Antibody mutations against nexilin

The target is nexilin: MKSLFMPILSPKTPTIPVSLKQSLDSIYSRSGAPWFKKSLKNTSVVDGEPVRFTVKITGEPKPQVTWWFEGEMLQDSEDYQYIERGETYCLYLPETFPEDEGEYMCKAVNNRGTSASTCILTIESKS

The starting antibody Fv, with its heavy chain (HC) and light chain (LC) each numbered sequentially: VH: EVQLVESGGGLVQPGKSLKLSCEASGFTFSKHDMHWVRQAPGRGLESVAYITRKSSSGKYADAVKGRFTVSRDNAKNLLFLQMNILKSEDTAMYYCARPGTFGIYWGQGTMVTVSS VL: DIQMTQSPSSLPASLGDRVTINCQASQDIIYLLNWYQQKPGKAPKLLIYYASKLADGVPSRFSGSGSGRDSSFTISSLESEDIGSYYCQQGKYANLTFGPGTKLEIK

Co-folded model of the target and the binder:
């Protein structure tokens, strides 16, 4: 298996979280919803060179993360390496091709909410 | 709109070869992984093979490993399935498929019949 | 390899019945499960995606639920046009994997 974490995609959860406690926490709290401490950035690389997309995401419970290219979820494949360490998540392409140019998205989901970050990868021609 | 059109099916004898083609339109073919799925008469759907958009090696179901080869030509928007050493159990409708956000986009299928 | 199971394999039912089909994956697939209807001689038609979302143009009598390894599909009131085969399909792993199918027949 090339990746230790799998891309996930889930239905959008309600914006009003459900609490197991009998309190007002489920109505007023967004304190567990995923959010990006470090968002994706637009990146340009030369055809054939590697690229690494890095985000930092916090949330409670720990969010499940999926990666998307051009509106389609990336699946387990030899073409991608997925790295997770603590709150840091990376998508690594060891070798890029012109076909890799486009919009990438990282989507984070837990039972408190959903958050996403996007960027554009540009592939420059070889000299 | 996404369109997938399969061709190349037909009647062949066991042990022979056949090459299927799928012509894609309505999307940027080179940016998508592509799949072959088959369905034997009266049976369920079975994934046969897929190939990523980078045209590296394909992946295969156990039943077809070593006999089938998936390939693609991104310049011509074509997906291929080379089927060698055909067996009667390979008799099925073969579909070209592209996974998407809203499920799988399917072609109409092309029928392969392996019979003496 | 991820494996999908589906029950029942055959489901005779009467018009107006509520019918339920179950699907189980051998590994956690979260919400990445689709349901398809297939008529004889036709390609499968998407009914439900992401376990519970109704595809465009699909009647509201169809619904789905579940997460993790277990999912279910329900027709709230069976109509004659609902005859056909139903398949679940996991979308988490690149090797598309289908359940073995449920043949729905009207008595």
């Amino acid at each position: 298996m090339k990746s230790l974490f799998m891309p996930i995609l889930s239905p959008k959860t309600p914006t009003i979280p459900v609490s197991l406690k009998q309190s007002l926490d489920s109505i007023y709290s967004r304190s567990g919803a995923p959010w990006f401490k470090k968002s994706l950035k637009n990146t340009s690389v030369v055809d054939g060179e590697p690229v690494r997309f890095t985000v930092k995401i916090t949330g409670e419970p720990k969010p499940q993360v999926t990666w998307w290219f051009e509106g389609e979820m990336l699946q387990d494949s030899e073409d991608y390496q997925y790295i997770e360490r603590g709150e840091t998540y990376c998508l690594y392409l060891p070798e890029t091709f012109p076909e890799d140019e486009g919009e990438y998205m990282c989507k984070a989901v837990n039972n408190r909410g959903t958050s996403a970050s996007t960027c554009i990868l540009t592939i420059e021609s070889k000299s | 709109e996404v369109q997938l059109v399969e061709s190349g099916g037909g009647l062949v004898q066991p042990g022979k070869s056949l090459k299927l083609s799928c012509e894609a339109s309505g999307f940027t073919f080179s940016k998508h992984d592509m799949h072959w799925v088959r369905q034997a008469p009266g049976r369920g759907l079975e994934s046969v093979a897929y190939i990523t958009r980078k045209s590296s090696s394909g992946k295969y179901a156990d039943a077809v490993k070593g006999r089938f080869t998936v390939s693609r030509d991104n310049a011509k928007n074509l997906l291929f399935l080379q089927m060698n050493i055909l067996k009667s159990e390979d008799t099925a409708m073969y579909y070209c498929a592209r996974p998407g956000t809203f499920g799988i986009y399917w072609g109409q299928g092309t029928m392969v019949t392996v019979s003496s | 390899d991820i494996q999908m199971t589906q029950s029942p394999s055959s489901l005779p039912a009467s018009l107006g019945d509520r019918v339920t089909i179950n699907c189980q994956a051998s590994q956690d697939i979260i919400y990445l499960l689709n349901w398809y209807q297939q008529k004889p001689g036709k390609a499968p038609k998407l009914l439900i995606y992401y376990a519970s979302k109704l595809a465009d143009g699909v009647p509201s009598r169809f619904s789905g639920s579940g997460s993790g390894r277990d999912s279910s599909f329900t027709i709230s009131s069976l109509e004659s046009e609902d005859i056909g085969s139903y398949y679940c399909q996991q979308g988490k792993y690149a090797n598309l994997t289908f359940g073995p199918g449920t043949k729905l027949e009207i008595k």

All structures and binding outcomes here come from computed models of the complex, not from measurements.

1. Problem: The starting antibody is the first template. What follows from HC G100->Y, LC I30->L and LC K92->T? Solution: The design underperforms in silico. In the template, LC I30 rests against target Q64, while the other two residues only graze the target. No reliable binding arrangement emerges, so the responsible mutation is unclear.

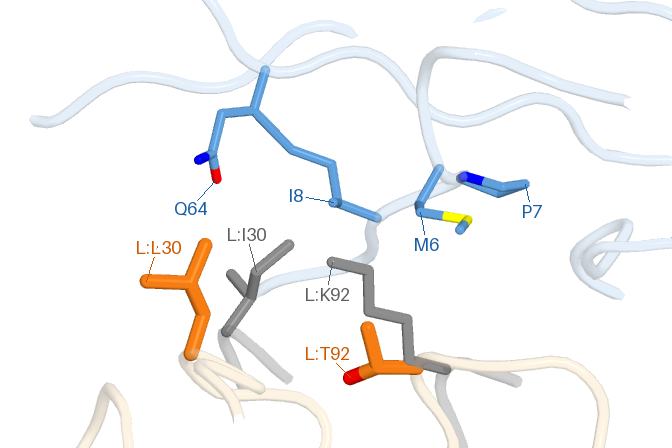
LC I30->L and K92->T overlaid on the template's pose near target M6, P7, I8 and Q64, with old side chains gray, new ones orange and target residues blue. The close-ups each come from a single predicted structure, whose polar contacts are dashed; the discussion ignores those that don't recur across predictions.

2. Problem: How do HC R53->Y, HC R98->H and LC I30->F fare? Solution: Predicted binding is reduced. The arginines form salt bridges, HC R53 with target D100 and HC R98 with target E72. Tyrosine and a mostly neutral histidine cannot replace those charges, which may explain why the model finds no convincing complex.

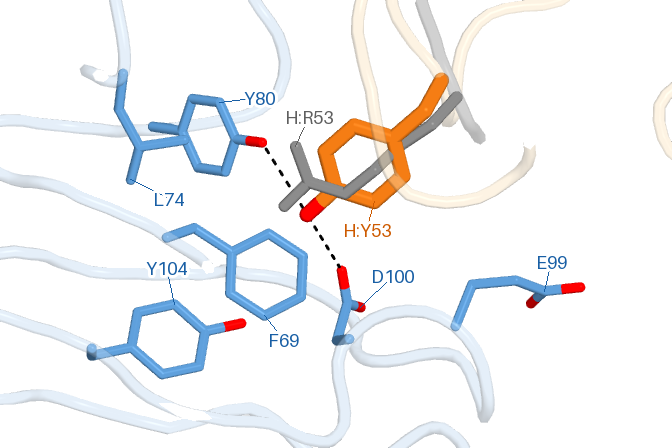
HC R53->Y with target F69, Y80, E99 and D100.

3. Problem: What about HC K54->N, LC L32->Q and LC G91->E? Solution: The design scores below the template, and its placement is uncertain. It gives up the HC K54 salt bridge to target D100, makes the LC L32 contact with target M73 polar, and adds an acid near an acidic target loop. The individual costs cannot be separated.

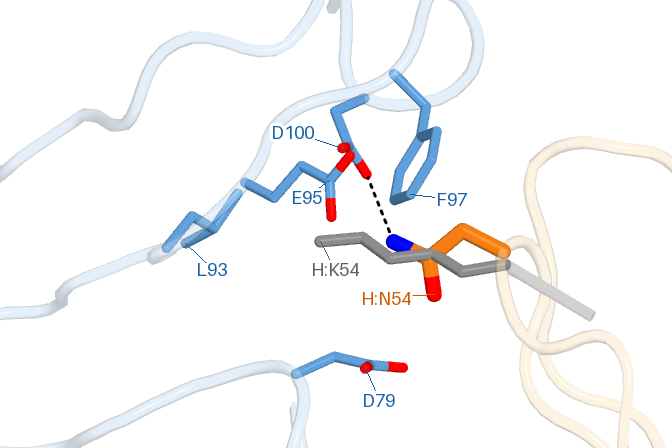
HC K54->N with target D79, E95, F97 and D100.

4. Problem: What is the effect of HC K54->I, LC Y93->L and LC A94->T? Solution: The combination is predicted to be damaging, with no dependable pose. Isoleucine cannot reproduce the lysine's bonds to target D100 and the E95 backbone. The LC mutations, which alter the loop that hydrogen-bonds to target Q75, could also be responsible.

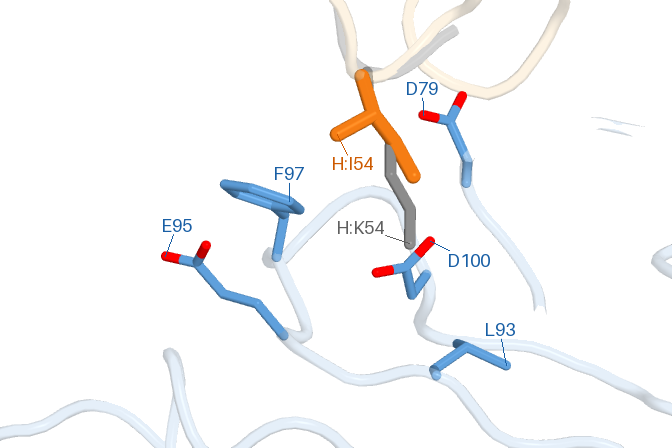
HC K54->I with target D79, E95, F97 and D100.

5. Problem: What happens with HC K54->V, HC G100->N and LC Y50->F? Solution: Predicted binding is essentially unchanged, and the template stays. HC V54 loses the lysine's polar bonds but still touches target D79 and F97. HC N100 lies against target E72, and LC F50, like the tyrosine, only brushes target W68. The charge at HC 54 thus appears dispensable, at least in this combination.

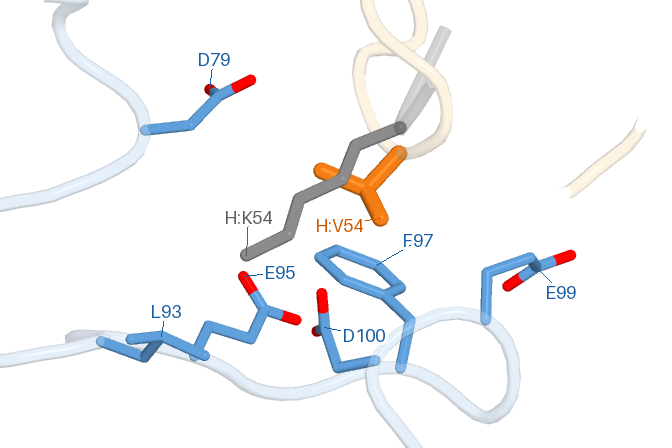
HC K54->V with target D79, E95, F97 and D100.

6. Problem: What do HC S30->I, K31->I and H32->K do together? Solution: The design far outperforms the template in silico and replaces it. Both isoleucines contact target E99. HC I31 keeps the contact with target F69 and trades a hydrogen bond to the target E101 backbone for one from its own backbone to target Y80. HC K32 turns a simple contact with target E72 into a salt bridge.

Added packing and charge pairing plausibly drive the gain, though no single mutation can be credited. The antibody also repositions, losing the HC K54 salt bridge and bringing HC D33 near the like-charged target D79.

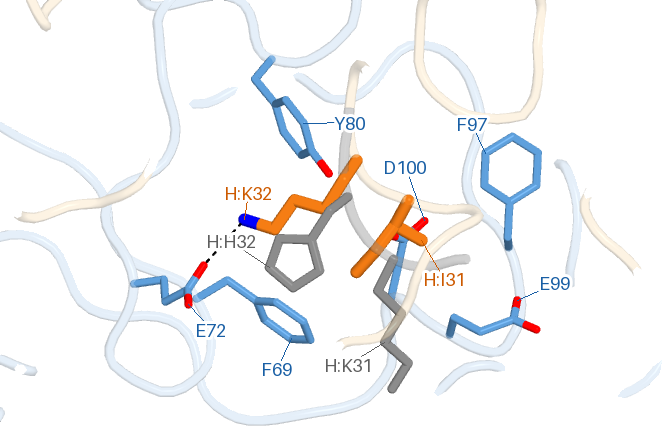
HC K31->I and H32->K, with the old binder overlaid on the new pose, beside target F69, E72, Y80 and E99.

7. Problem: How does the template respond to HC I31->K, LC Y31->F and LC G91->S? Solution: It becomes less likely to bind, by the model. HC K31 gains a salt bridge with target E70, but the antibody moves and the backbone bond to target Y80 disappears. LC F31 loses touch with target V109, while LC S91 keeps the bond to target Q75. The new charge pair apparently does not offset the losses.

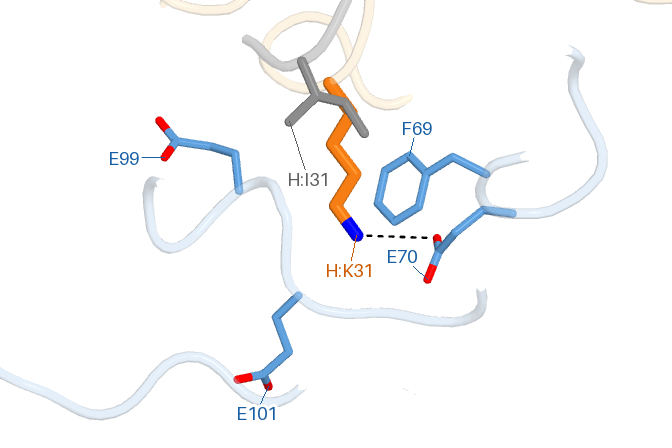
HC I31->K, with the old binder overlaid on the new pose, beside target F69, E70, E99 and E101.

8. Problem: What comes of HC S56->Y, HC Y105->S and LC Y31->R? Solution: Predicted binding is sharply reduced. HC Y56 gains a hydrogen bond to target E95, and HC 105 stays out of contact. However, LC R31 abandons target Q64 and V109, LC Y50 leaves target W68, and LC Y93 loses its bond to target Q75. A loosened LC interface is a likely cause.

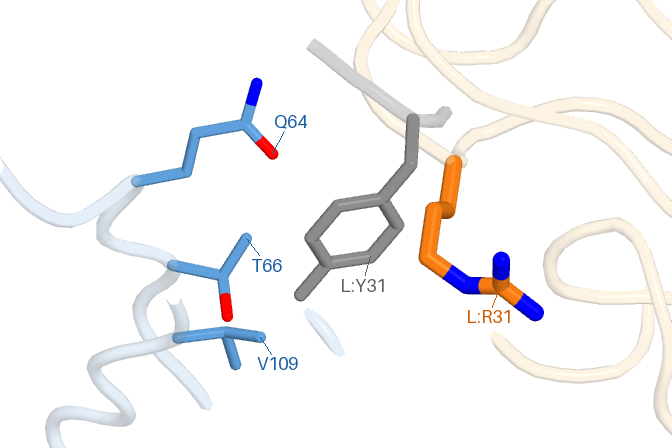
LC Y31->R with target Q64, T66 and V109.

9. Problem: How do HC I30->M, HC R53->P and LC G91->I compare? Solution: They score far below the template and yield no credible complex. HC R53 nestles against target D79, Y80 and F97, hydrogen-bonds to Y80 and the E95 backbone, and pairs with D100. Proline can make none of those polar bonds, so it is a strong suspect.

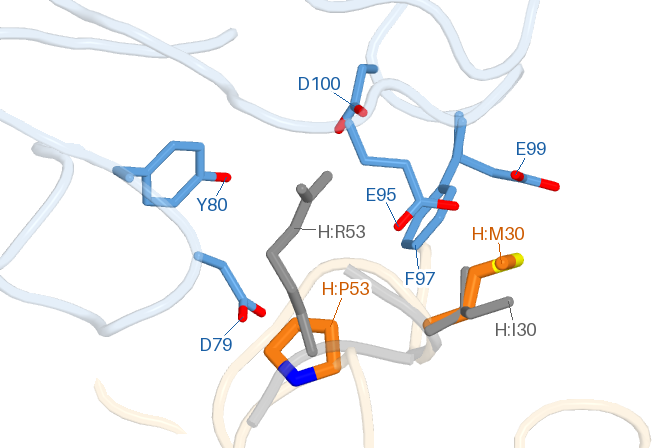
HC R53->P and I30->M with target Y80, E95, F97, E99 and D100.

10. Problem: What results from HC I31->T, HC K59->S and LC D56->T? Solution: The design underperforms badly in silico. In an altered pose, the smaller, polar HC T31 retains target Y80 and E99 but loses F69. HC S59 gives up a faint contact with target E78, and LC 56 remains out of contact. Lost hydrophobic packing against target F69 may contribute.

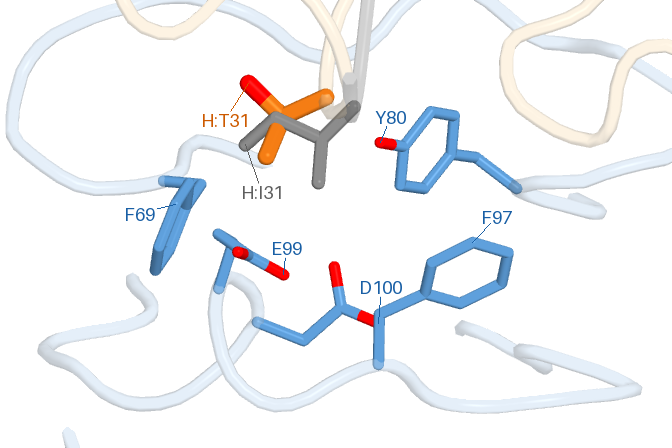
HC I31->T with target F69, Y80 and E99.

11. Problem: What do HC D33->N, LC G91->L and LC A94->P bring? Solution: They are predicted to be very damaging, leaving the pose unresolved. Asparagine should relieve repulsion from target D79. But leucine adds bulk where the LC backbone meets target Q75, and proline, lacking an amide hydrogen, may break the LC A94 backbone bond with target D76.

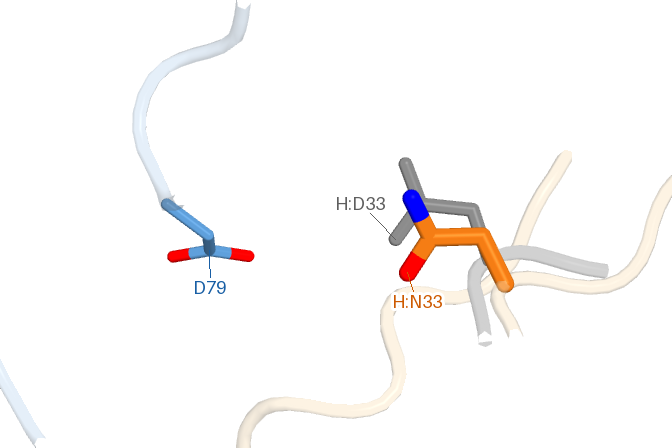
HC D33->N overlaid on the template's pose beside target D79.

12. Problem: What is the outcome of HC T101->N, HC F102->E and LC Y31->F? Solution: Predicted binding is improved, and this becomes the template. HC N101 keeps the threonine's contact with target W68 and its bond to the M73 backbone, and adds a bond to the G71 backbone, a role that suits an amide. HC 102 has no persistent contact before or after, and LC F31 retains target Q64 while losing V109. Elsewhere, HC P99 meets target Q75 and LC K92 pairs with target D76. These additions may jointly explain the gain.

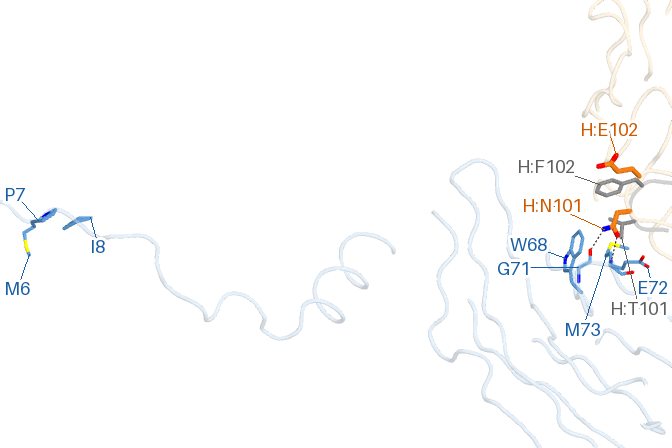
HC T101->N and F102->E with target W68, G71, E72 and M73.

13. Problem: Where do HC D33->P, LC K53->S and LC K92->Y lead? Solution: The design is much less likely to bind, by the model, which cannot place it reliably. LC K53 has no lasting target contact, but LC K92 holds target D76 through a backbone bond and a salt bridge. Tyrosine forfeits the charge, and proline may distort the first HC binding loop.

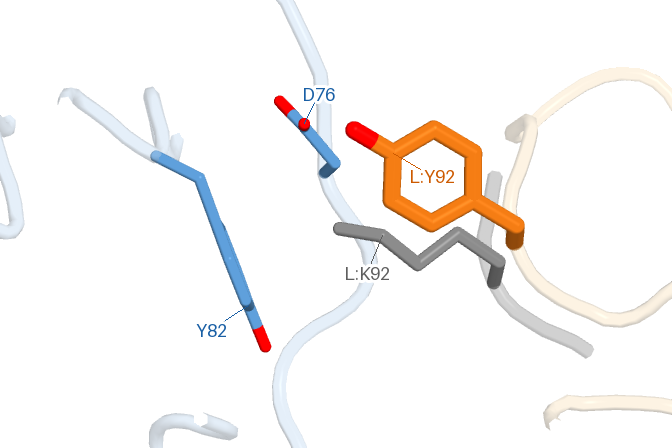
LC K92->Y overlaid on the template's pose beside target D76 and Y82.

14. Problem: How do HC I30->F, HC R98->L and LC Y93->D perform? Solution: Predicted binding is greatly reduced, and no trustworthy pose remains. Leucine removes a salt bridge to target E72, aspartate puts a negative charge where LC Y93 lies against target D76, and phenylalanine adds bulk beside target E99. Any of these could contribute.

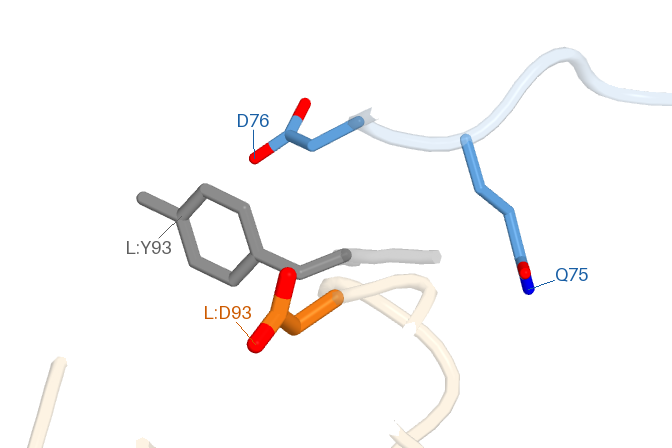
LC Y93->D with target Q75 and D76.

15. Problem: What changes with HC K32->A, HC P99->V and LC Y93->T? Solution: The design scores far below the template and lacks a well-defined pose. Alanine cannot pair with target E72, valine replaces the proline against target Q75, and threonine offers target D76 less surface than tyrosine. The losses may compound.

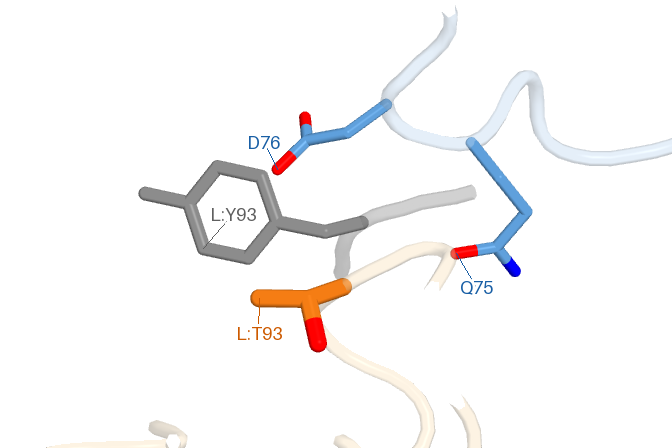
LC Y93->T with target Q75 and D76.

Design 12 is the best overall and scores far above the start in silico. It carries HC S30->I, K31->I, H32->K, T101->N and F102->E, plus LC Y31->F: VH: EVQLVESGGGLVQPGKSLKLSCEASGFTFIIKDMHWVRQAPGRGLESVAYITRKSSSGKYADAVKGRFTVSRDNAKNLLFLQMNILKSEDTAMYYCARPGNEGIYWGQGTMVTVSS VL: DIQMTQSPSSLPASLGDRVTINCQASQDIIFLLNWYQQKPGKAPKLLIYYASKLADGVPSRFSGSGSGRDSSFTISSLESEDIGSYYCQQGKYANLTFGPGTKLEIK

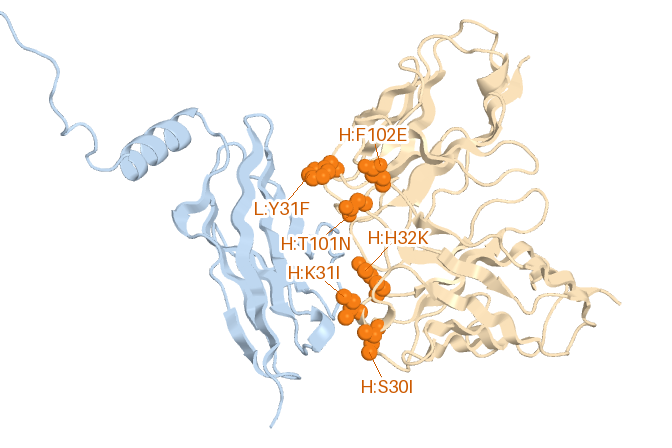
The final complex, with the target pale blue, the antibody pale orange and side chains that differ from the start as orange spheres.

The predictions favor positive side chains facing this acidic surface: HC K32 and R98 at target E72, HC R53 at D100, HC K59 at E78 and LC K92 at D76. They also favor hydrophobic HC I30 and I31 against target E99, with I31 reaching F69, and an amide at HC 101 for the target G71 and M73 backbones. On the LC, they favor an aromatic residue at 31 beside target Q64, and G91 and Y93 along target Q75 and D76. HC 54 can tolerate valine.

Although no mutation is tested alone, the modelled results argue against removing the charges at HC 32, 53 and 98 or LC 92, making HC 31 polar, enlarging LC G91, or replacing LC Y93 with a smaller or acidic residue.